Side-chain swaps in a minibinder against a SUF system Fe-S cluster assembly regulator

Target, from an unclassified bacterium (possibly one domain of the protein): MLRVTKLTDYGITMMTHLAGIQDGTQVTAPTISEEIGLPLPTVRKILKLLTRQGLLVSTRGVAGGYCLAREAEAISLLDMIAALEGPVAVTECATGEDCQCERELNCGLRENWSVVNSLLQRTLRGYNLAQMRGTLPASPLLDFSPQPRG

Starting binder, 65 residues: GDDEERRLGYLDYYKYYLKKIKLKIFLNLFEDLKKYAKERGNPDFDKEFIKEVILKIFFNFFFDD

Modelled complex:
């Protein structure tokens, strides 16, 4: 079922933030927490989930931290929502399980929901992390300059 | 008590852009649904069904829980 919880919004925000950082630069959980304004326990929970789902890579050591597991262009909005919420569908019927909703009467309605889910997934797949990063304005304080946050 | 630095931080300005992205997705999907209904002539894919779809997506996209 499609769900975009607060946790998912935070995860997408964190991914977009990481996409704006220089390639190969690792960012620690405390730095992300400070820069985004999320509690450190929340940031750590999301980072672990995104790493487990293959969207981030963690590295140990003094220069260690987190970075994207692949190019921002290769990470879609659908990928991020699926990693944070699970399979994306508007109804249970479109998850590939037996159609048990309103099973008694209306197979035509099942077909309609399948179309809706296909259109939704196509739309979400059409937005990748690089495009989302490119649609953000310059920082309120810094218009066209990359600058460290602290 | 909540800190004042959260009012203008990165999270606040990104929430604005995430909302804009969600709205764009919502509008594009609505247009696709209307186009499909018009082109296919499917009687069960009518205004009432599209309204139900839009309400489901709207609540899942824009309401935090």

The binder met the target with two helices and a connecting loop. Helix 1 ran from target residues Asp9 to Leu38 across to Leu119, Tyr127 and Leu136. The loop and helix 2 covered target Asn112, Trp113 and Val116 and reached Leu2 and Val4. All structures here, and every gain, loss or tie, were computed rather than measured. Each trial was made from the best design so far, called the reference, and compared with it.

Trial 1 combined Ile21→Asn and Leu29→Ile in helix 1 and scored below the reference. Asn21 traded packing against target Met132 for a hydrogen bond to Thr135. Ile29 kept target Leu120 but moved from Leu119 to Thr123, and binder Ile25 lost Thr123 and Leu124. The new bond may not have repaid the disturbed hydrophobic packing.

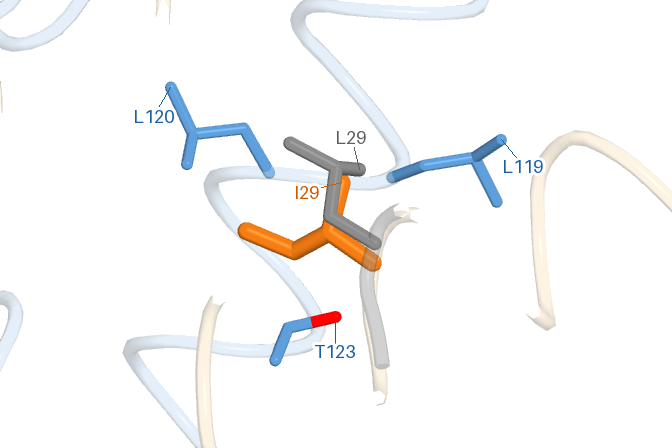
Leu29→Ile beside target Leu119, Leu120 and Thr123, with the old side chain gray, the new one orange and target residues blue. Throughout, dashed lines are the polar contacts of just the one model drawn; the description keeps to bonds found in a majority of the models.

Trial 2, Tyr36→His with Phe49→Lys, was strongly disfavored by the calculation. No reliable binding arrangement emerged. Tyr36 had rested on target Val115, and Phe49 of helix 2 on Asn112, Trp113 and Val116. Putting a charge on that largely nonpolar patch was a plausible cause, though the histidine may have contributed.

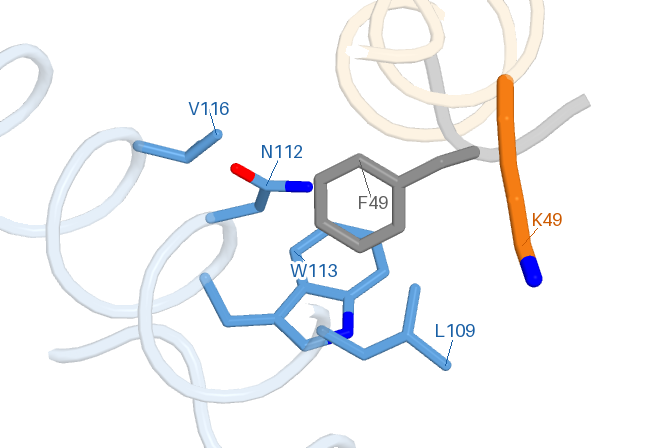
Phe49→Lys with target Asn112, Trp113 and Val116.

In trial 3, Phe49→Val and Asn60→His gave a poorer predicted binder. Valine only grazed target Val116, apparently too short to cover what the ring had covered. His60 gave up asparagine's hydrogen bond to the target Leu2 backbone and merely brushed the first residues of that chain. Binder Asn42 and Asp44 also lost their bonds to target Asn112.

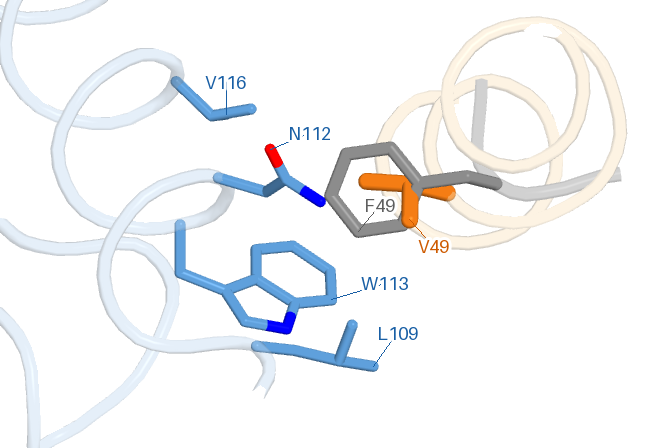
Phe49→Val with target Asn112, Trp113 and Val116.

Trial 4 paired Ile21→Gln with Leu29→Asn and scored far below the reference. The complex could not be modelled with confidence. Both swaps put amides where hydrocarbon had met target Met132, Leu119 and Leu120, side chains that offer an amide little to bond with.

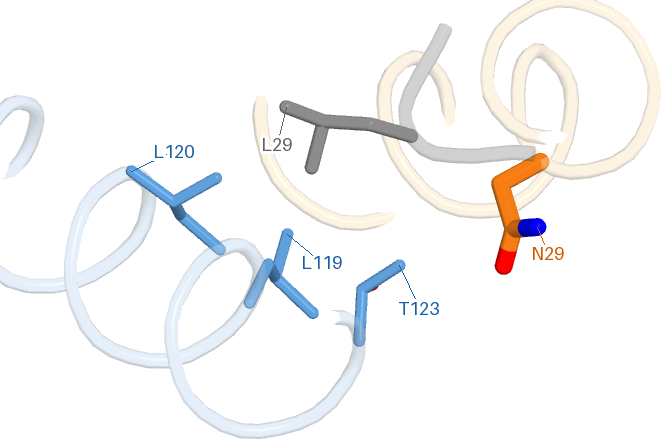
Leu29→Asn laid onto the earlier design's pose, with target Leu119, Leu120 and Thr123.

The calculation heavily disfavored trial 5, Tyr13→Phe with Phe61→Glu. It found no convincing placement for the binder. Tyr13 had lain against target Pro140, and Phe61 against Leu2 and Val4. A carboxylate facing two aliphatic residues seemed the likelier problem, but the missing hydroxyl was not tested alone.

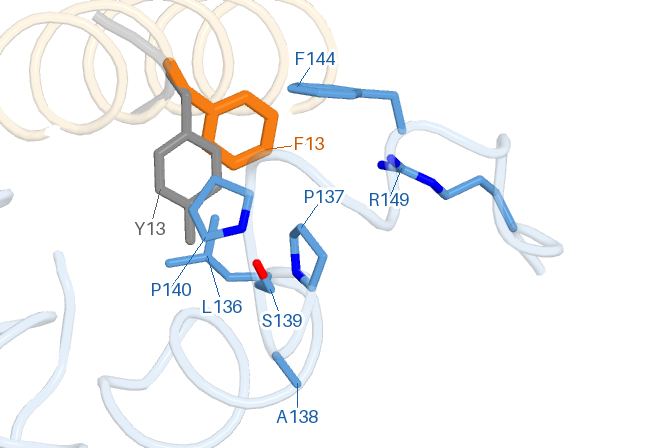
Tyr13→Phe with target Leu136, Pro137 and Pro140.

Trial 6, the single swap Tyr17→Arg in helix 1, scored above the reference. Tyrosine had packed on target Leu136 and Pro137. Arginine kept only Leu136, while binder Lys56 picked up target Thr91. Arginine can pack with its stem while leaving its charged tip free for polar partners, but these contacts did not clearly explain the gain. The variant became the reference.

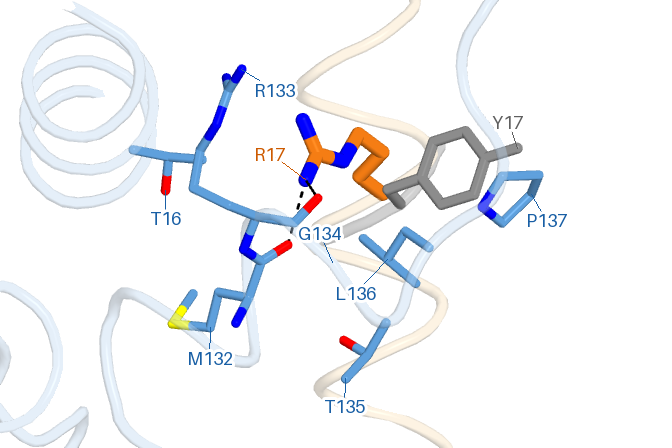
Tyr17→Arg with target Met132, Arg133, Thr135, Leu136 and Pro137.

Trial 7 brought together Tyr14→Met, Asn28→Asp and Asn60→Gly, and produced a better predicted binder. Flexible Met14 covered target Thr13 and Thr16 as the ring had, and Asp28 kept the hydrogen bond to target Tyr127, which binder Ile21 now also touched. Gly60 shed the contacts with target Leu2 but retained a backbone-to-backbone bond with Val4, which needs no side chain. No swap could be credited individually, and all three were carried forward.

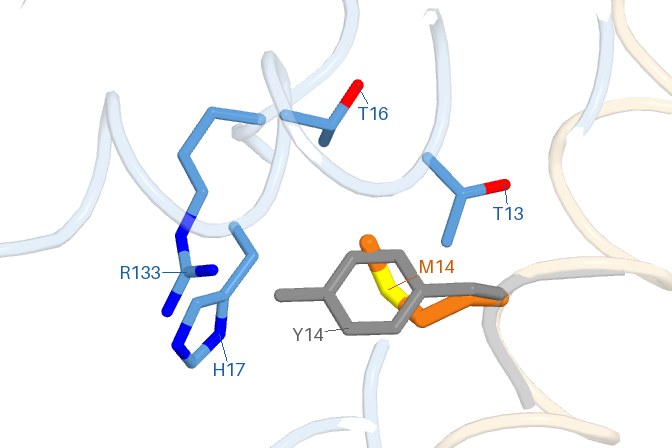
Tyr14→Met with target Thr13, Thr16 and His17.

Trial 8, with Leu11→Phe, Phe45→Ile and Glu52→Gln, scored well below the reference. Phe11 held target Ile36 but lost Leu38. In the loop, Phe45 had spanned target Asn112, Val115 and Val116, whereas isoleucine found no lasting partner. Gln52 left target Trp113, and binder Asn42 lost its bond to Asn112. The combined loss around that target helix probably mattered.

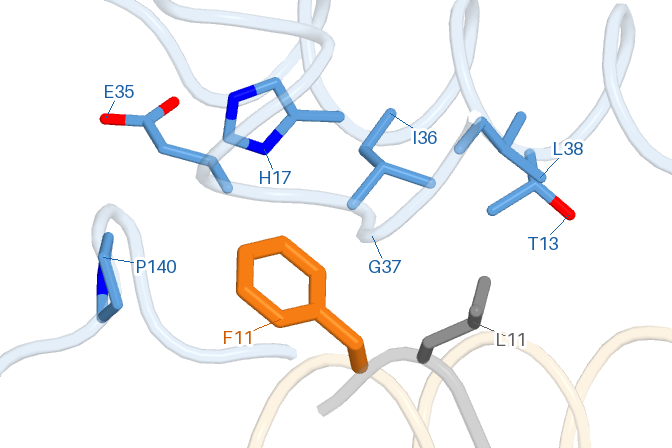
Leu11→Phe with target Ile36 and Leu38.

Tyr36→Met and Glu52→Pro made trial 9 a much poorer predicted binder. Methionine still reached target Val115, but proline did not keep glutamate's contact with Trp113. Binder Phe45 came off target Val116, Lys56 came off Trp113, and Arg40 replaced Asn42 in bonding to Asn112. Proline lacks the amide hydrogen a helix uses, so it may have distorted helix 2.

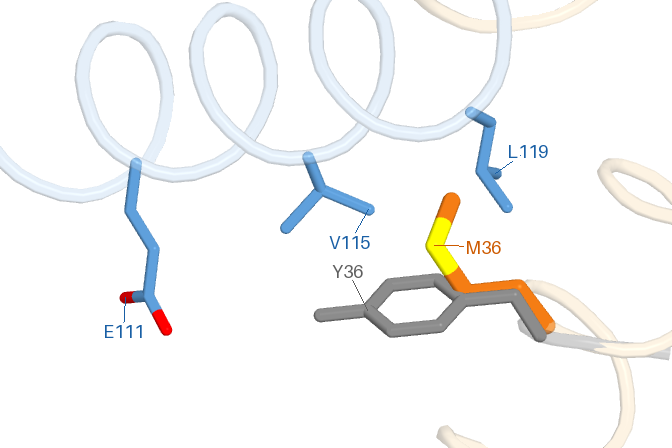
Tyr36→Met with target Val115 and Leu119.

Trial 10 carried Tyr10→Phe, Arg17→Asp and Phe45→Val, and was strongly disfavored by the calculation. Without its hydroxyl, binder residue 10 lost a hydrogen bond to target His17, along with the packing there, and kept only Ile36. In the reference model, Arg17 now bonded to the backbone of target Met132 and Arg133. Aspartate cannot donate to backbone carbonyls and simply lay against Leu136. Val45 retained target Asn112 but lost Val115 and Val116. New contacts elsewhere evidently did not compensate.

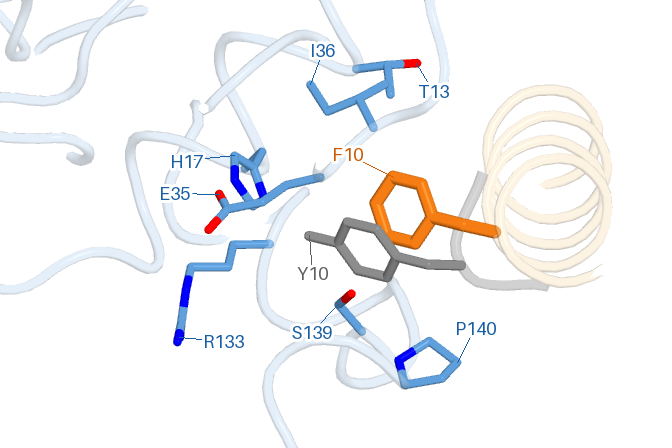
Tyr10→Phe with target His17, Ile36 and Pro140.

In trial 11, Arg17→Ile, Leu18→Phe and Lys20→Ile together scored below the reference. Ile17 packed on target Leu136 but could not make arginine's backbone bonds. Phe18 kept target Ile12 and exchanged Asp9 for Thr13 and Met132. Position 20 went from skimming target Leu142 to having no stable contact. Added hydrophobic surface seemed a poor substitute for the lost bonds.

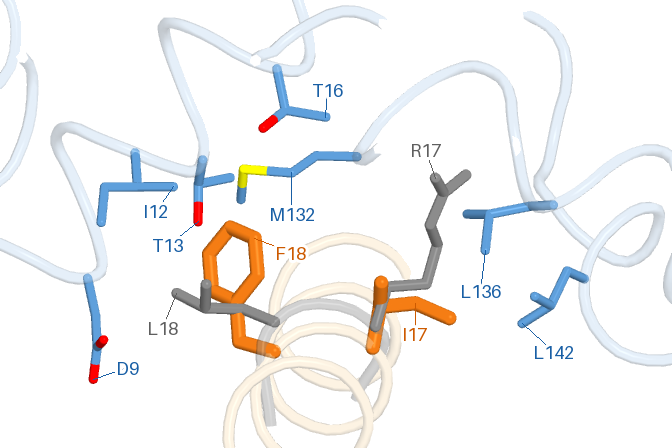
Leu18→Phe and Arg17→Ile with target Asp9, Ile12, Thr13, Met132 and Leu136.

Trial 12, Arg17→Tyr with Ile25→Thr, yielded a far poorer predicted binder. Its position on the target was left uncertain. The swaps removed arginine's hydrogen-bonding tip and put a small polar residue where Ile25 had packed on target Leu124 and Tyr127. Since the starting design had docked with Tyr17, the threonine was the stronger suspect.

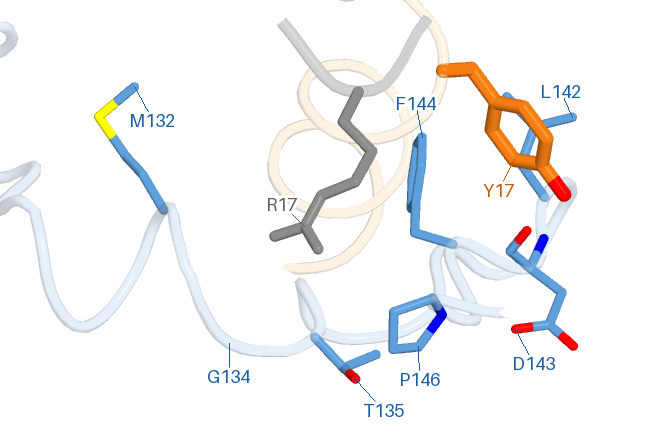
Arg17→Tyr laid onto the earlier design's pose, with target Met132, Gly134 and Thr135.

Trial 13 tested Leu18→Asn alone and scored about level with the reference. Packing on target Asp9 and Ile12 gave way to hydrogen bonds with the Asp9 backbone and Thr13, while binder Ile21 lost target Tyr127. This spot offered polar partners, which may explain why an amide was tolerated. Leu18 was retained.

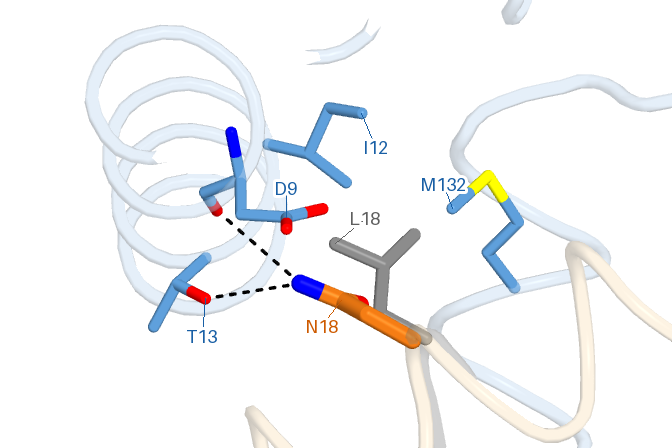
Leu18→Asn with target Asp9, Ile12 and Thr13.

Trial 14, Leu27→Phe with Phe61→Leu, was favored by the calculation. Neither residue at position 27 engaged the target consistently. Leu61 stayed on target Leu2 but released Val4, which binder Lys22 now touched. Binder Phe63 gained target Arg3 and Arg17 bonded to Thr135, although Ile57 lost Val90. The smaller residue at 61 may have let its neighbors settle, but the swaps were not separated. Both entered the reference.

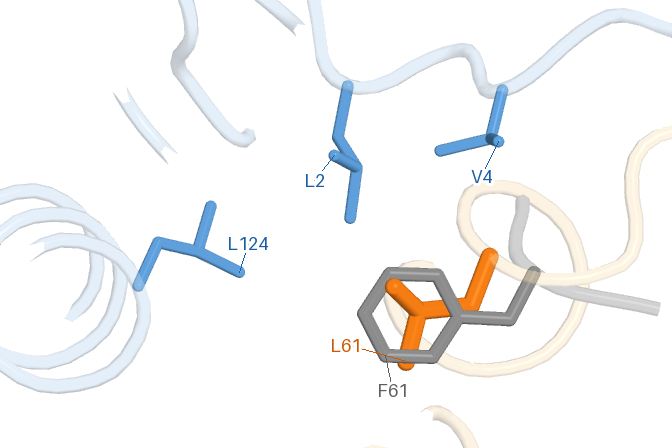
Phe61→Leu with target Leu2 and Val4.

With Tyr13→Leu and Val53→Lys, trial 15 scored far below the reference. Leu13 lost the tyrosine's contact with target Leu136, and Lys53 in helix 2 kept Trp113 but lost Val116. The whole binder shifted, and its Tyr10, Leu11 and Arg17 parted from target Ile36, Leu38 and Thr135, respectively. A charge entering the nonpolar patch could have driven the movement, as could the loss of the ring.

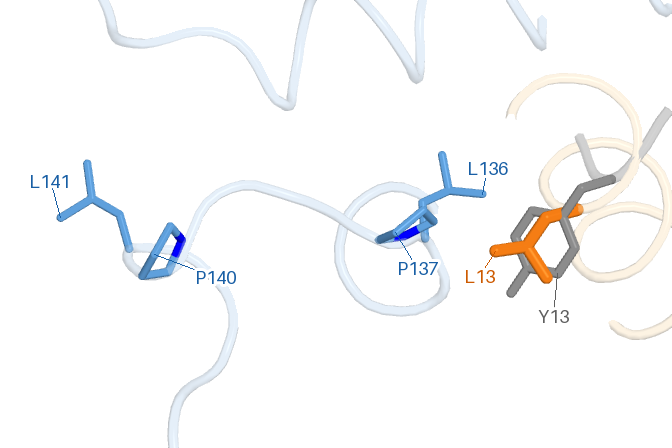
Tyr13→Leu with target Leu136, Pro137 and Pro140.

In trial 16, Asp32→Ala was neither favored nor disfavored to any clear degree. Asp32 in helix 1 had begun in a salt bridge with target Arg122, but in the reference it only skirted Arg122 and Thr123. Alanine was just as loosely placed beside Leu119, suggesting that the charge contributed little. Asp32 stayed.

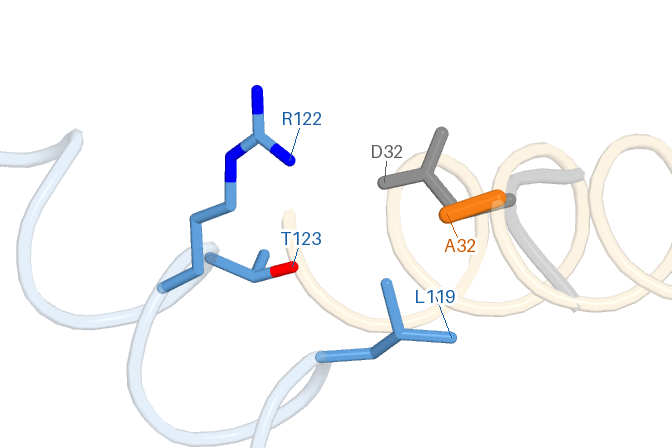
Asp32→Ala with target Leu119, Arg122 and Thr123.

The best design was that of trial 14, carrying Tyr14→Met, Tyr17→Arg, Leu27→Phe, Asn28→Asp, Asn60→Gly and Phe61→Leu. It was a far better predicted binder than the start, with a confidently modelled interface.

Final binder: GDDEERRLGYLDYMKYRLKKIKLKIFFDLFEDLKKYAKERGNPDFDKEFIKEVILKIFFGLFFDD

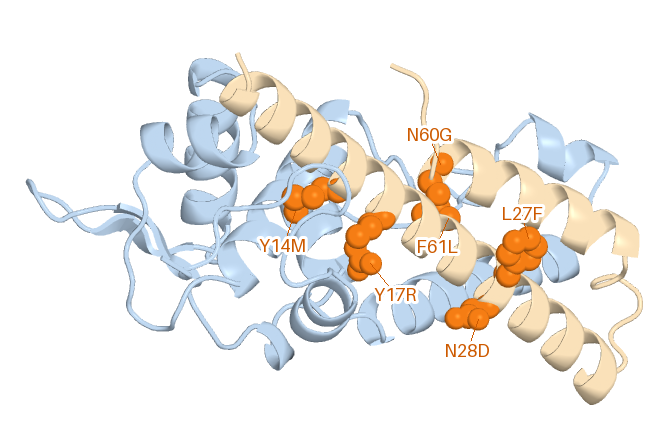
The final complex, with the target pale blue, the binder pale orange and the side chains that differ from the start as orange spheres.

Overall, the predictions favored a binder that covered this target's hydrophobic patches and placed polar groups where they had partners. Aromatic rings at binder 45 and 49, with Val53, covered the target surface of Asn112, Trp113, Val115 and Val116, flanked by binder Tyr36 and Glu52 and by loop hydrogen bonds to Asn112. Aliphatic residues at binder 21, 25 and 29 suited the strip of target Leu119, Leu120, Leu124, Tyr127 and Met132, and leucine at 61 suited target Leu2.

Among polar contacts, the calculation preferred arginine at binder 17, near the target backbone from Met132 to Thr135. The best design also bonded its Tyr10 to target His17, Asp28 to Tyr127 and the Gly60 backbone to Val4, and kept Tyr13 against Leu136. Binder 18 accepted leucine or asparagine, and 32 aspartate or alanine. The predictions argued against charges at 49, 53 or 61, polar residues at 21, 25 or 29, smaller side chains at 45 or 49, and proline within helix 2. Those warnings came from combined swaps, so the cost of each alone remained an inference.